Antibody Fv against the FeoA family protein from Methanomicrobiaceae

The target is a FeoA family protein from Methanomicrobiaceae, and the binder is an antibody Fv with one heavy and one light variable domain. Residues are numbered sequentially along each chain as shown, not by an antibody numbering scheme.

Target sequence: MKKKLSEMDFGDYGTVCEISSNKSGLRALGVREGKTLTMVTKQPVKGPVVVMLGEVEVAMGLEMADSVFVECS

Starting design, heavy and light: VH: EVQLVQSGAEVKEPGSSVKVSCKASGGTSDKGVFSWVRQAPGQGLEWMGVIFVRPGLKNYAQKFQGRVTITADESTTTVYMELSSLRSDDTALYYCARATQVKDEDGNSFIIFDPWGQGTLVTVSS VL: AIRMTQSPSSLSASVGDRVTITCRASQSIGDGLNWYQQKPGKAPKVLIYGASNLESGVPSRFSGSGSGTDFTLTISRLQPEDFATYYCQQYVTLSWSFGGGTKVEIK

All structures and binding effects described here are computed predictions; none has been measured.

Trial 1 changes the binder by I111V in the heavy chain. Ile111 sits in CDR-H3, where it lies against the target's Phe10 and Thr41. What follows for predicted binding is no net effect, and the template stays as it was. Val111 still rests on Phe10 but no longer reaches Thr41. The likely reason for the small effect is that valine is only slightly smaller than isoleucine and just as greasy, so the contact with the aromatic ring survives.

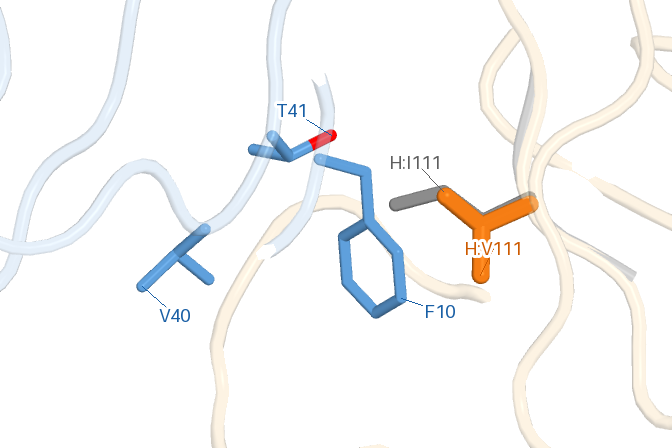
Heavy I111V beside the target's Phe10, Val40 and Thr41, with the old side chain in gray, the new one in orange and the target's residues in blue. The close-ups each come from a single predicted structure, whose polar contacts are dashed; a bond that most other predictions lack is treated as absent in the text.

Trial 2 makes the change S109T, also in CDR-H3 of the heavy chain. Ser109 has only slight contact with the target's Lys42 and Pro44. Predicted affinity for the S109T variant stays about the same, so the template is kept. Thr109 grazes the same two residues. Threonine keeps the hydroxyl and adds one methyl group, which probably alters too little at this loose edge to matter.

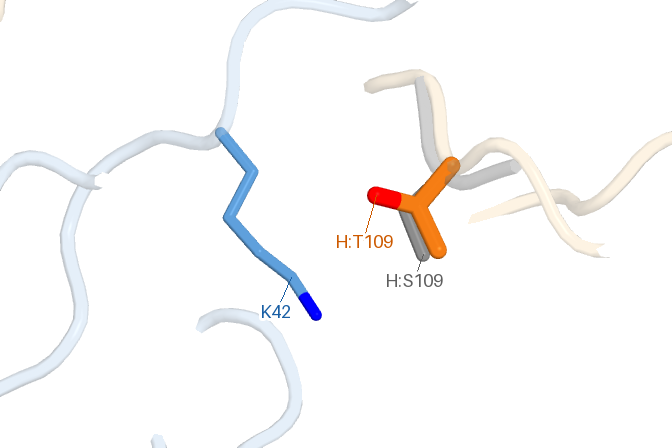
Heavy S109T beside the target's Lys42.

In trial 3, two changes are examined together: heavy V33L and light V92G. Heavy Val33, in CDR-H1, lies against the target's Phe10, and light Val92, in CDR-L3, lies against Gln43. Binding to the target is predicted to be strongly diminished by the pair, and the template is retained. The model can't place either Leu33 or Gly92 with confidence, so there are no new contacts to read. One plausible factor is that glycine has no side chain to offer Gln43, but the larger Leu33 may be equally at fault, and this trial can't separate them.

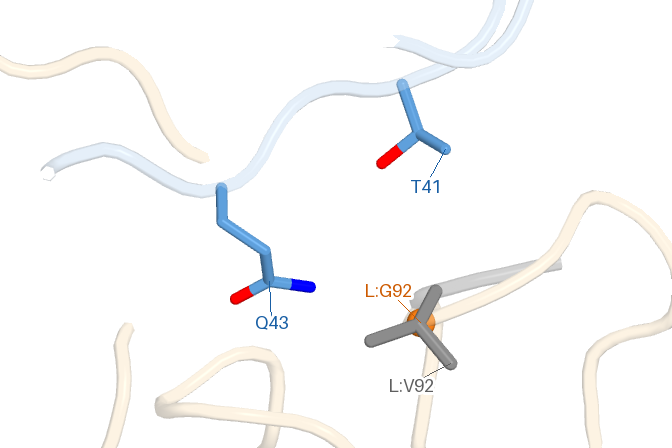
Light V92G beside the target's Thr41 and Gln43.

Trial 4 turns to CDR-L1 of the light chain with D31F. Asp31 sits against the target's Pro44. Per the model, binding after D31F moves upward relative to the template, and Phe31 is carried forward. Phe31 still rests on Pro44, and its backbone now hydrogen-bonds to Gln43. Elsewhere, heavy Phe52 loses its contact with Val40, and light Tyr91 loses a backbone hydrogen bond to Thr41. The gain probably owes something to removing a negative charge from beside a nonpolar proline, where it had no partner among the modelled contacts.

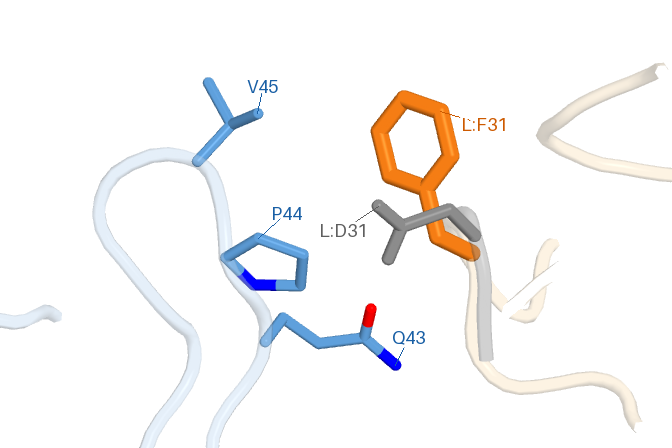
Light D31F beside the target's Gln43, Pro44 and Val45.

In trial 5 the binder is changed by F52T and R54Q, both in CDR-H2 of the heavy chain. Phe52 covers the target's Phe10, Gly11 and Thr38, while Arg54 lies along Tyr13. What follows for predicted binding is a severe impairment, and the template is unchanged. Neither new residue is placed with confidence. Threonine is much smaller than phenylalanine and has no aromatic ring, so it likely can't cover the same patch. The loss of arginine's long, charged side chain may also contribute, and the two effects are not isolated.

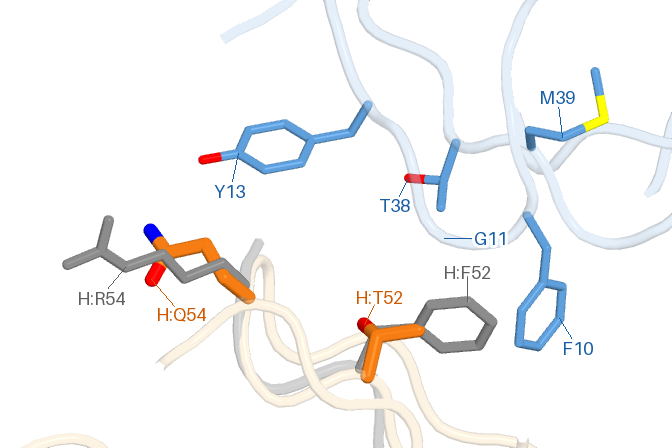
Heavy F52T and R54Q beside the target's Phe10, Gly11, Tyr13, Thr38 and Met39.

Trial 6 returns to heavy position 109 in CDR-H3 with S109M. In the current template, Ser109 only grazes the target's Lys42. Predicted affinity for the S109M variant stays about the same, and serine is kept. Met109 does make more contact, resting on both Asp9 and Lys42. A likely reason this brings no benefit is that a greasy side chain gains little from lying against two charged ones.

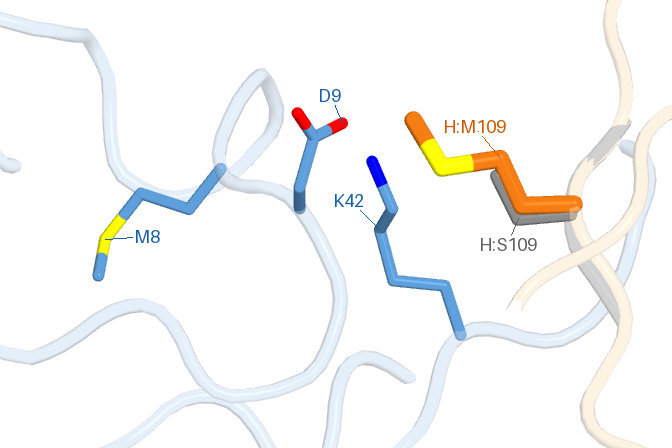
Heavy S109M beside the target's Met8, Asp9 and Lys42.

Here, in trial 7, heavy N108Q and light T93S are examined together. Heavy Asn108, in CDR-H3, rests on the target's Pro44; light Thr93, in CDR-L3, rests on Glu57. Binding to the target is predicted to be unaffected by the pair, and neither change is carried forward. Gln108 keeps the contact with Pro44, and Ser93 hydrogen-bonds to Glu57. Both swaps preserve the polar character of the original residue, which probably explains the small net effect, though two opposing effects could also cancel.

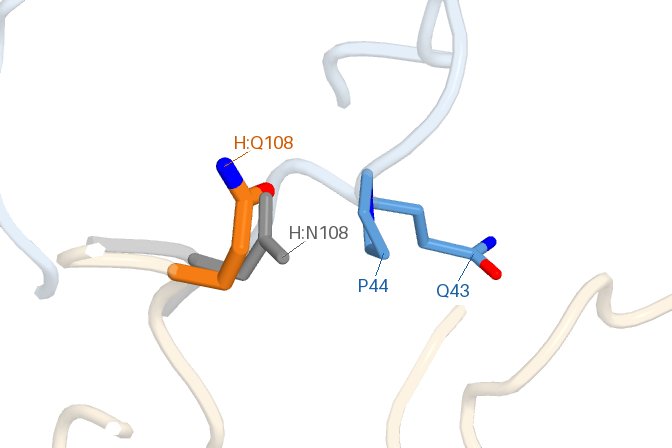
Heavy N108Q beside the target's Gln43 and Pro44.

Trial 8 tests T100V in CDR-H3 of the heavy chain. Thr100 has slight contact with the target's Phe10. Per the model, binding after T100V moves neither up nor down relative to the template, which stays in place. Val100 grazes Phe10 just as threonine did. The two side chains are nearly the same size, and the lost hydroxyl had no modelled partner on the target, so little change is to be expected.

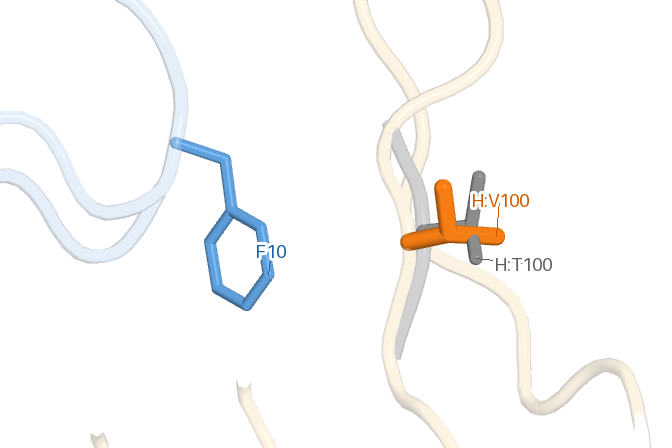
Heavy T100V beside the target's Phe10.

In trial 9 the binder is changed by V92L in CDR-L3 of the light chain. Val92 brushes the target's Thr41, Gln43, Val50 and Glu57 without settling firmly on any of them. What follows for predicted binding is no net effect, and valine remains in the template. Leu92 rests more fully on Gln43, but light Ile29 loses its backbone hydrogen bond to that same residue. The gain from the longer side chain may be offset by that loss.

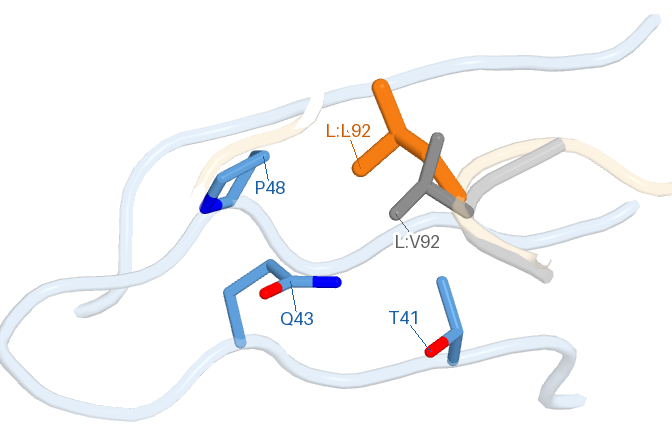
Light V92L beside the target's Thr41, Gln43 and Pro48.

Trial 10 combines two light-chain changes, G30F in CDR-L1 and T93S in CDR-L3. Gly30 only grazes the target's Gln43, and Thr93 rests on Glu57. Predicted affinity for the G30F and T93S variant goes up, and both changes enter the template. Phe30 now lies across Gln43 and Pro48, Ser93 hydrogen-bonds to Glu57, and light Val92 settles on Gln43, while the backbone hydrogen bond from light Ile29 to Gln43 is lost. A large aromatic side chain where there was none is a plausible source of the gain. T93S brought no net change alongside N108Q in trial 7, but neither change is tested alone.

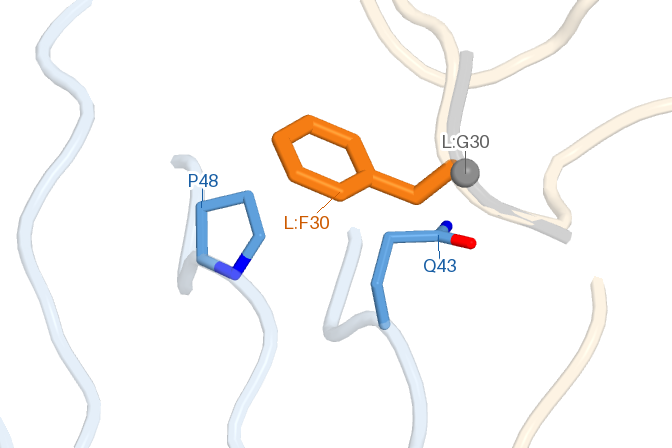
Light G30F beside the target's Gln43 and Pro48.

Here, in trial 11, light F31A is examined, again in CDR-L1. Phe31 rests on the target's Pro44 and hydrogen-bonds to Gln43 through its backbone. Binding to the target is predicted to be unaffected by the change, and Phe31 stays. Ala31 only grazes Gln43, while neighboring Phe30 picks up contact with Gly47. That shift may compensate for the smaller side chain. The result also fits the reading of trial 4, since alanine, like phenylalanine, carries no charge.

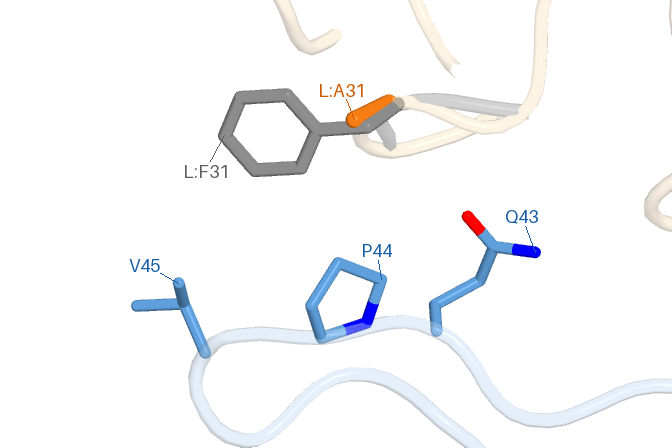
Light F31A beside the target's Gln43, Pro44 and Val45.

Trial 12 repeats V92L in the light chain, now on a template that carries Phe30 and Ser93. Val92 rests on the target's Gln43. Per the model, binding after V92L moves upward relative to the template, and Leu92 is carried forward. Leu92 touches the same Gln43, so the contacts alone don't explain the gain. Leucine's extra greasy bulk may be better used with the changed neighbors in place, which would also fit the neutral result in trial 9.

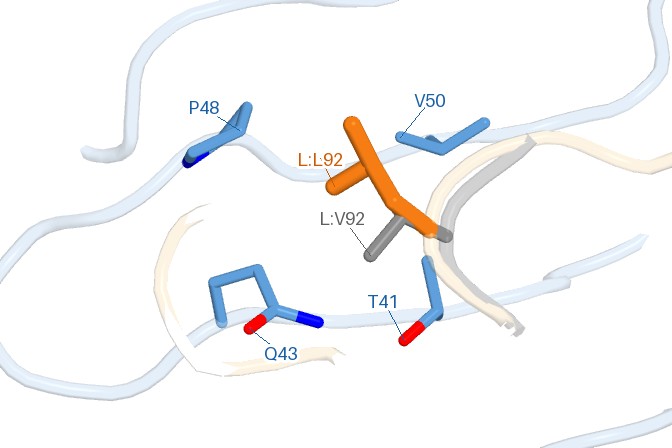
Light V92L beside the target's Thr41, Gln43, Pro48 and Val50.

In trial 13 the binder is changed by heavy T100F, in CDR-H3, and light I29S, in CDR-L1. Thr100 grazes the target's Phe10, and Ile29 grazes Gln43. What follows for predicted binding is impairment, and the template stands. Both new residues make the same slight contacts as the old ones, so the contact list gives no clear cause. Phe100 may simply be too bulky for its surroundings, given that the smaller Val100 was tolerated in trial 8, but Ser29 could equally be responsible.

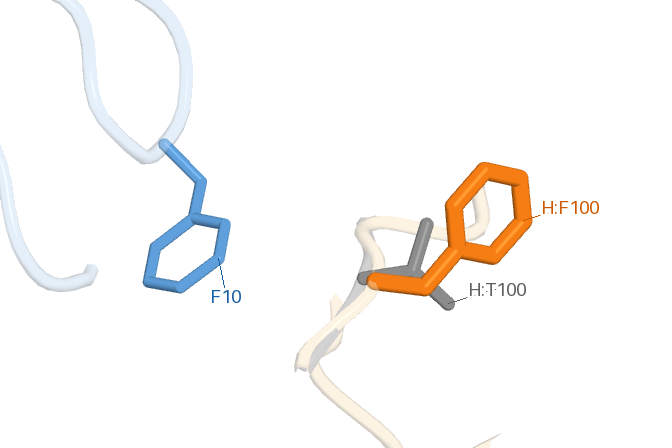
Heavy T100F beside the target's Phe10.

Trial 14 makes the change L94F in CDR-L3 of the light chain. Leu94 lies against the target's Met52 and hydrogen-bonds to Glu57 through its backbone. Predicted affinity for the L94F variant goes down, and leucine is kept. Phe94 retains both contacts and adds one with Val40, so lost contact is not the explanation. The larger, rigid ring may fit this spot less comfortably than leucine.

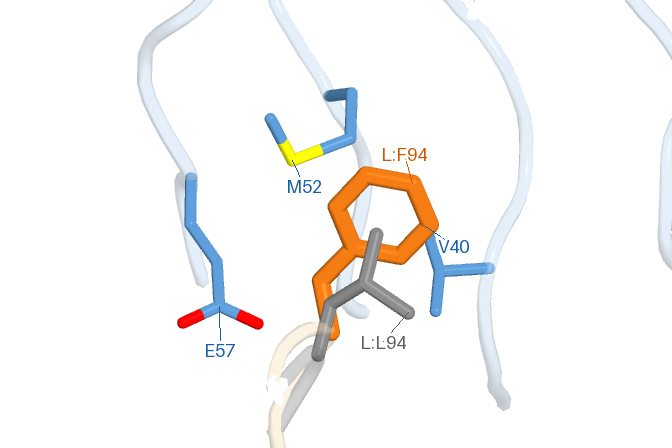
Light L94F beside the target's Val40, Met52 and Glu57.

Here, in trial 15, heavy F52Y and light Y91W are examined together. Phe52, in CDR-H2, covers the target's Phe10, Gly11 and Thr38; Tyr91, in CDR-L3, grazes Thr41 and Gln43. Binding to the target is predicted to be greatly diminished by the pair, and the template is retained. Yet Tyr52 keeps all three contacts, Trp91 rests on Gln43, heavy Asn108 gains a hydrogen bond to the backbone of Val45, and light Leu92 gains a backbone hydrogen bond to Thr41. The contacts therefore don't account for the drop. Tyrosine's added hydroxyl may be unwelcome against Phe10, but the bulkier Trp91 can't be ruled out.

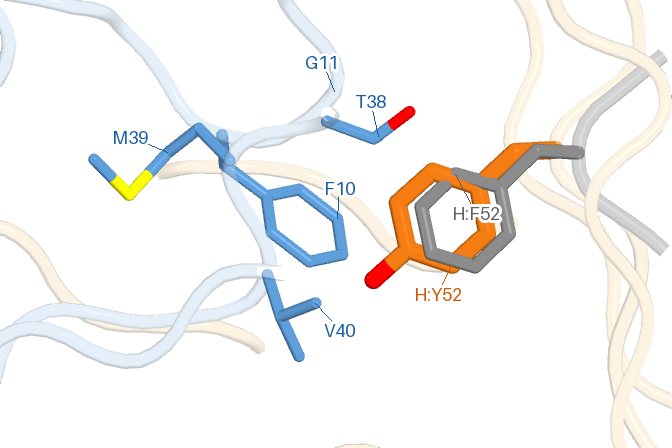
Heavy F52Y beside the target's Phe10, Gly11, Thr38, Met39 and Val40.

Trial 16 pairs heavy N108Q, in CDR-H3, with light S95P, in CDR-L3. Asn108 rests on the target's Pro44, whereas Ser95 has no lasting contact with the target. Per the model, binding after N108Q and S95P moves upward relative to the template, and both are carried forward. Gln108 stays on Pro44, and Pro95 still makes no lasting contact, so the contacts don't explain the gain. Proline restricts the backbone and may steady the loop, but the two changes are not separated.

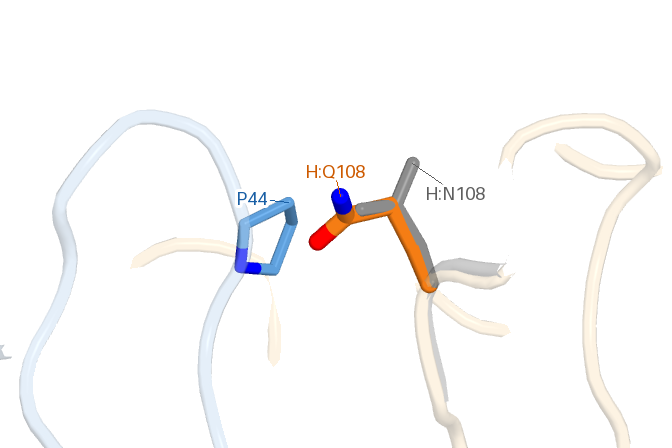
Heavy N108Q beside the target's Pro44.

In trial 17 the binder is changed by L94P in CDR-L3 of the light chain. Leu94 again rests on the target's Met52 and hydrogen-bonds to Glu57 through its backbone. What follows for predicted binding is a severe impairment, and Leu94 stays in the template. Pro94 only grazes Val40 and Glu57, although light Leu92 gains contact with Val50. Losing both the greasy contact and the hydrogen bond is the likely cause.

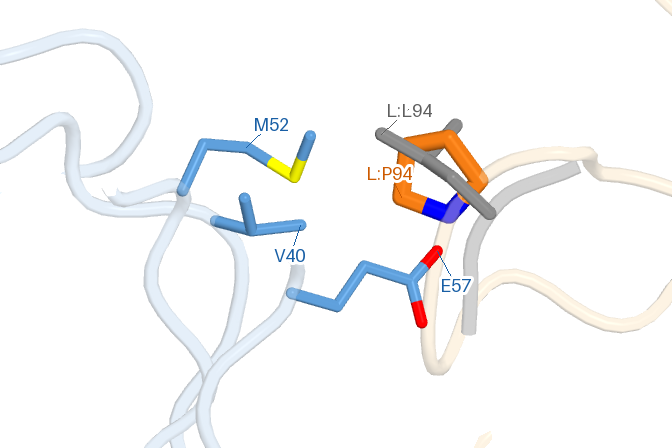
Light L94P beside the target's Val40, Met52 and Glu57.

The overall best is the design that emerges from trial 16. It carries heavy N108Q and light G30F, D31F, V92L, T93S and S95P, and it is predicted to bind far better than the starting design.

Final design, heavy and light: VH: EVQLVQSGAEVKEPGSSVKVSCKASGGTSDKGVFSWVRQAPGQGLEWMGVIFVRPGLKNYAQKFQGRVTITADESTTTVYMELSSLRSDDTALYYCARATQVKDEDGQSFIIFDPWGQGTLVTVSS VL: AIRMTQSPSSLSASVGDRVTITCRASQSIFFGLNWYQQKPGKAPKVLIYGASNLESGVPSRFSGSGSGTDFTLTISRLQPEDFATYYCQQYLSLPWSFGGGTKVEIK

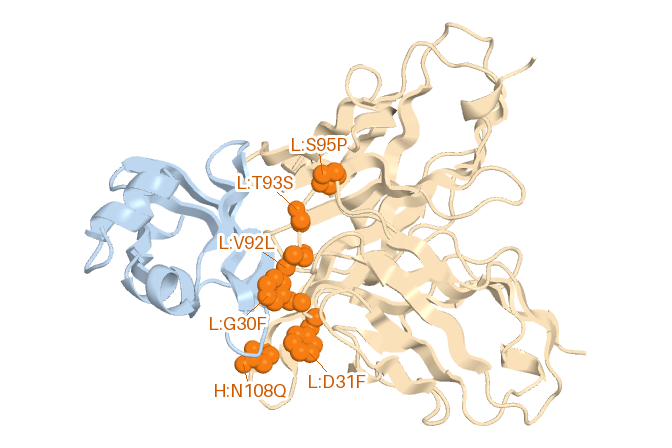
The whole final complex, with the target in pale blue, the binder in pale orange and the side chains that differ from the start as orange spheres.

What this target wants from a binder, as far as the predictions go, is a greasy center with polar contacts around it. At the center, the target's Phe10 is met by heavy Val33, Phe52, Ala99 and Ile111 and by light Trp96. The predictions favor phenylalanine at heavy 52: threonine and tyrosine both appear in strongly weakened variants, though each time with a second change. Position 111 accepts valine as well as isoleucine.

Light 94 is the clearest case, because its changes are tested alone. It favors leucine against Met52; phenylalanine is predicted to be worse and proline far worse. Light 92 favors leucine once Phe30 and Ser93 are present, and glycine there belongs to a strongly weakened pair.

Near Gln43, Pro44 and Pro48, the predictions favor uncharged residues in CDR-L1. Phe30 arrives in an improved pair, while position 31 does better without aspartate and accepts either phenylalanine or alanine.

Around the edge, charge and polarity have a place. In the final model, heavy Lys103 forms a salt bridge with Asp9 and heavy Lys31 one with Asp12, heavy Gln101 hydrogen-bonds to Asp9, and heavy Arg54 lies on Tyr13. Of these, only Arg54 is changed in any trial, and never alone, so keeping them is a cautious choice rather than a tested rule. Heavy 109 tolerates serine, threonine or methionine and offers little to gain. The main things to avoid are a lone negative charge beside Pro44, a poor fit at light 94, and the assumption that more contacts mean stronger predicted binding.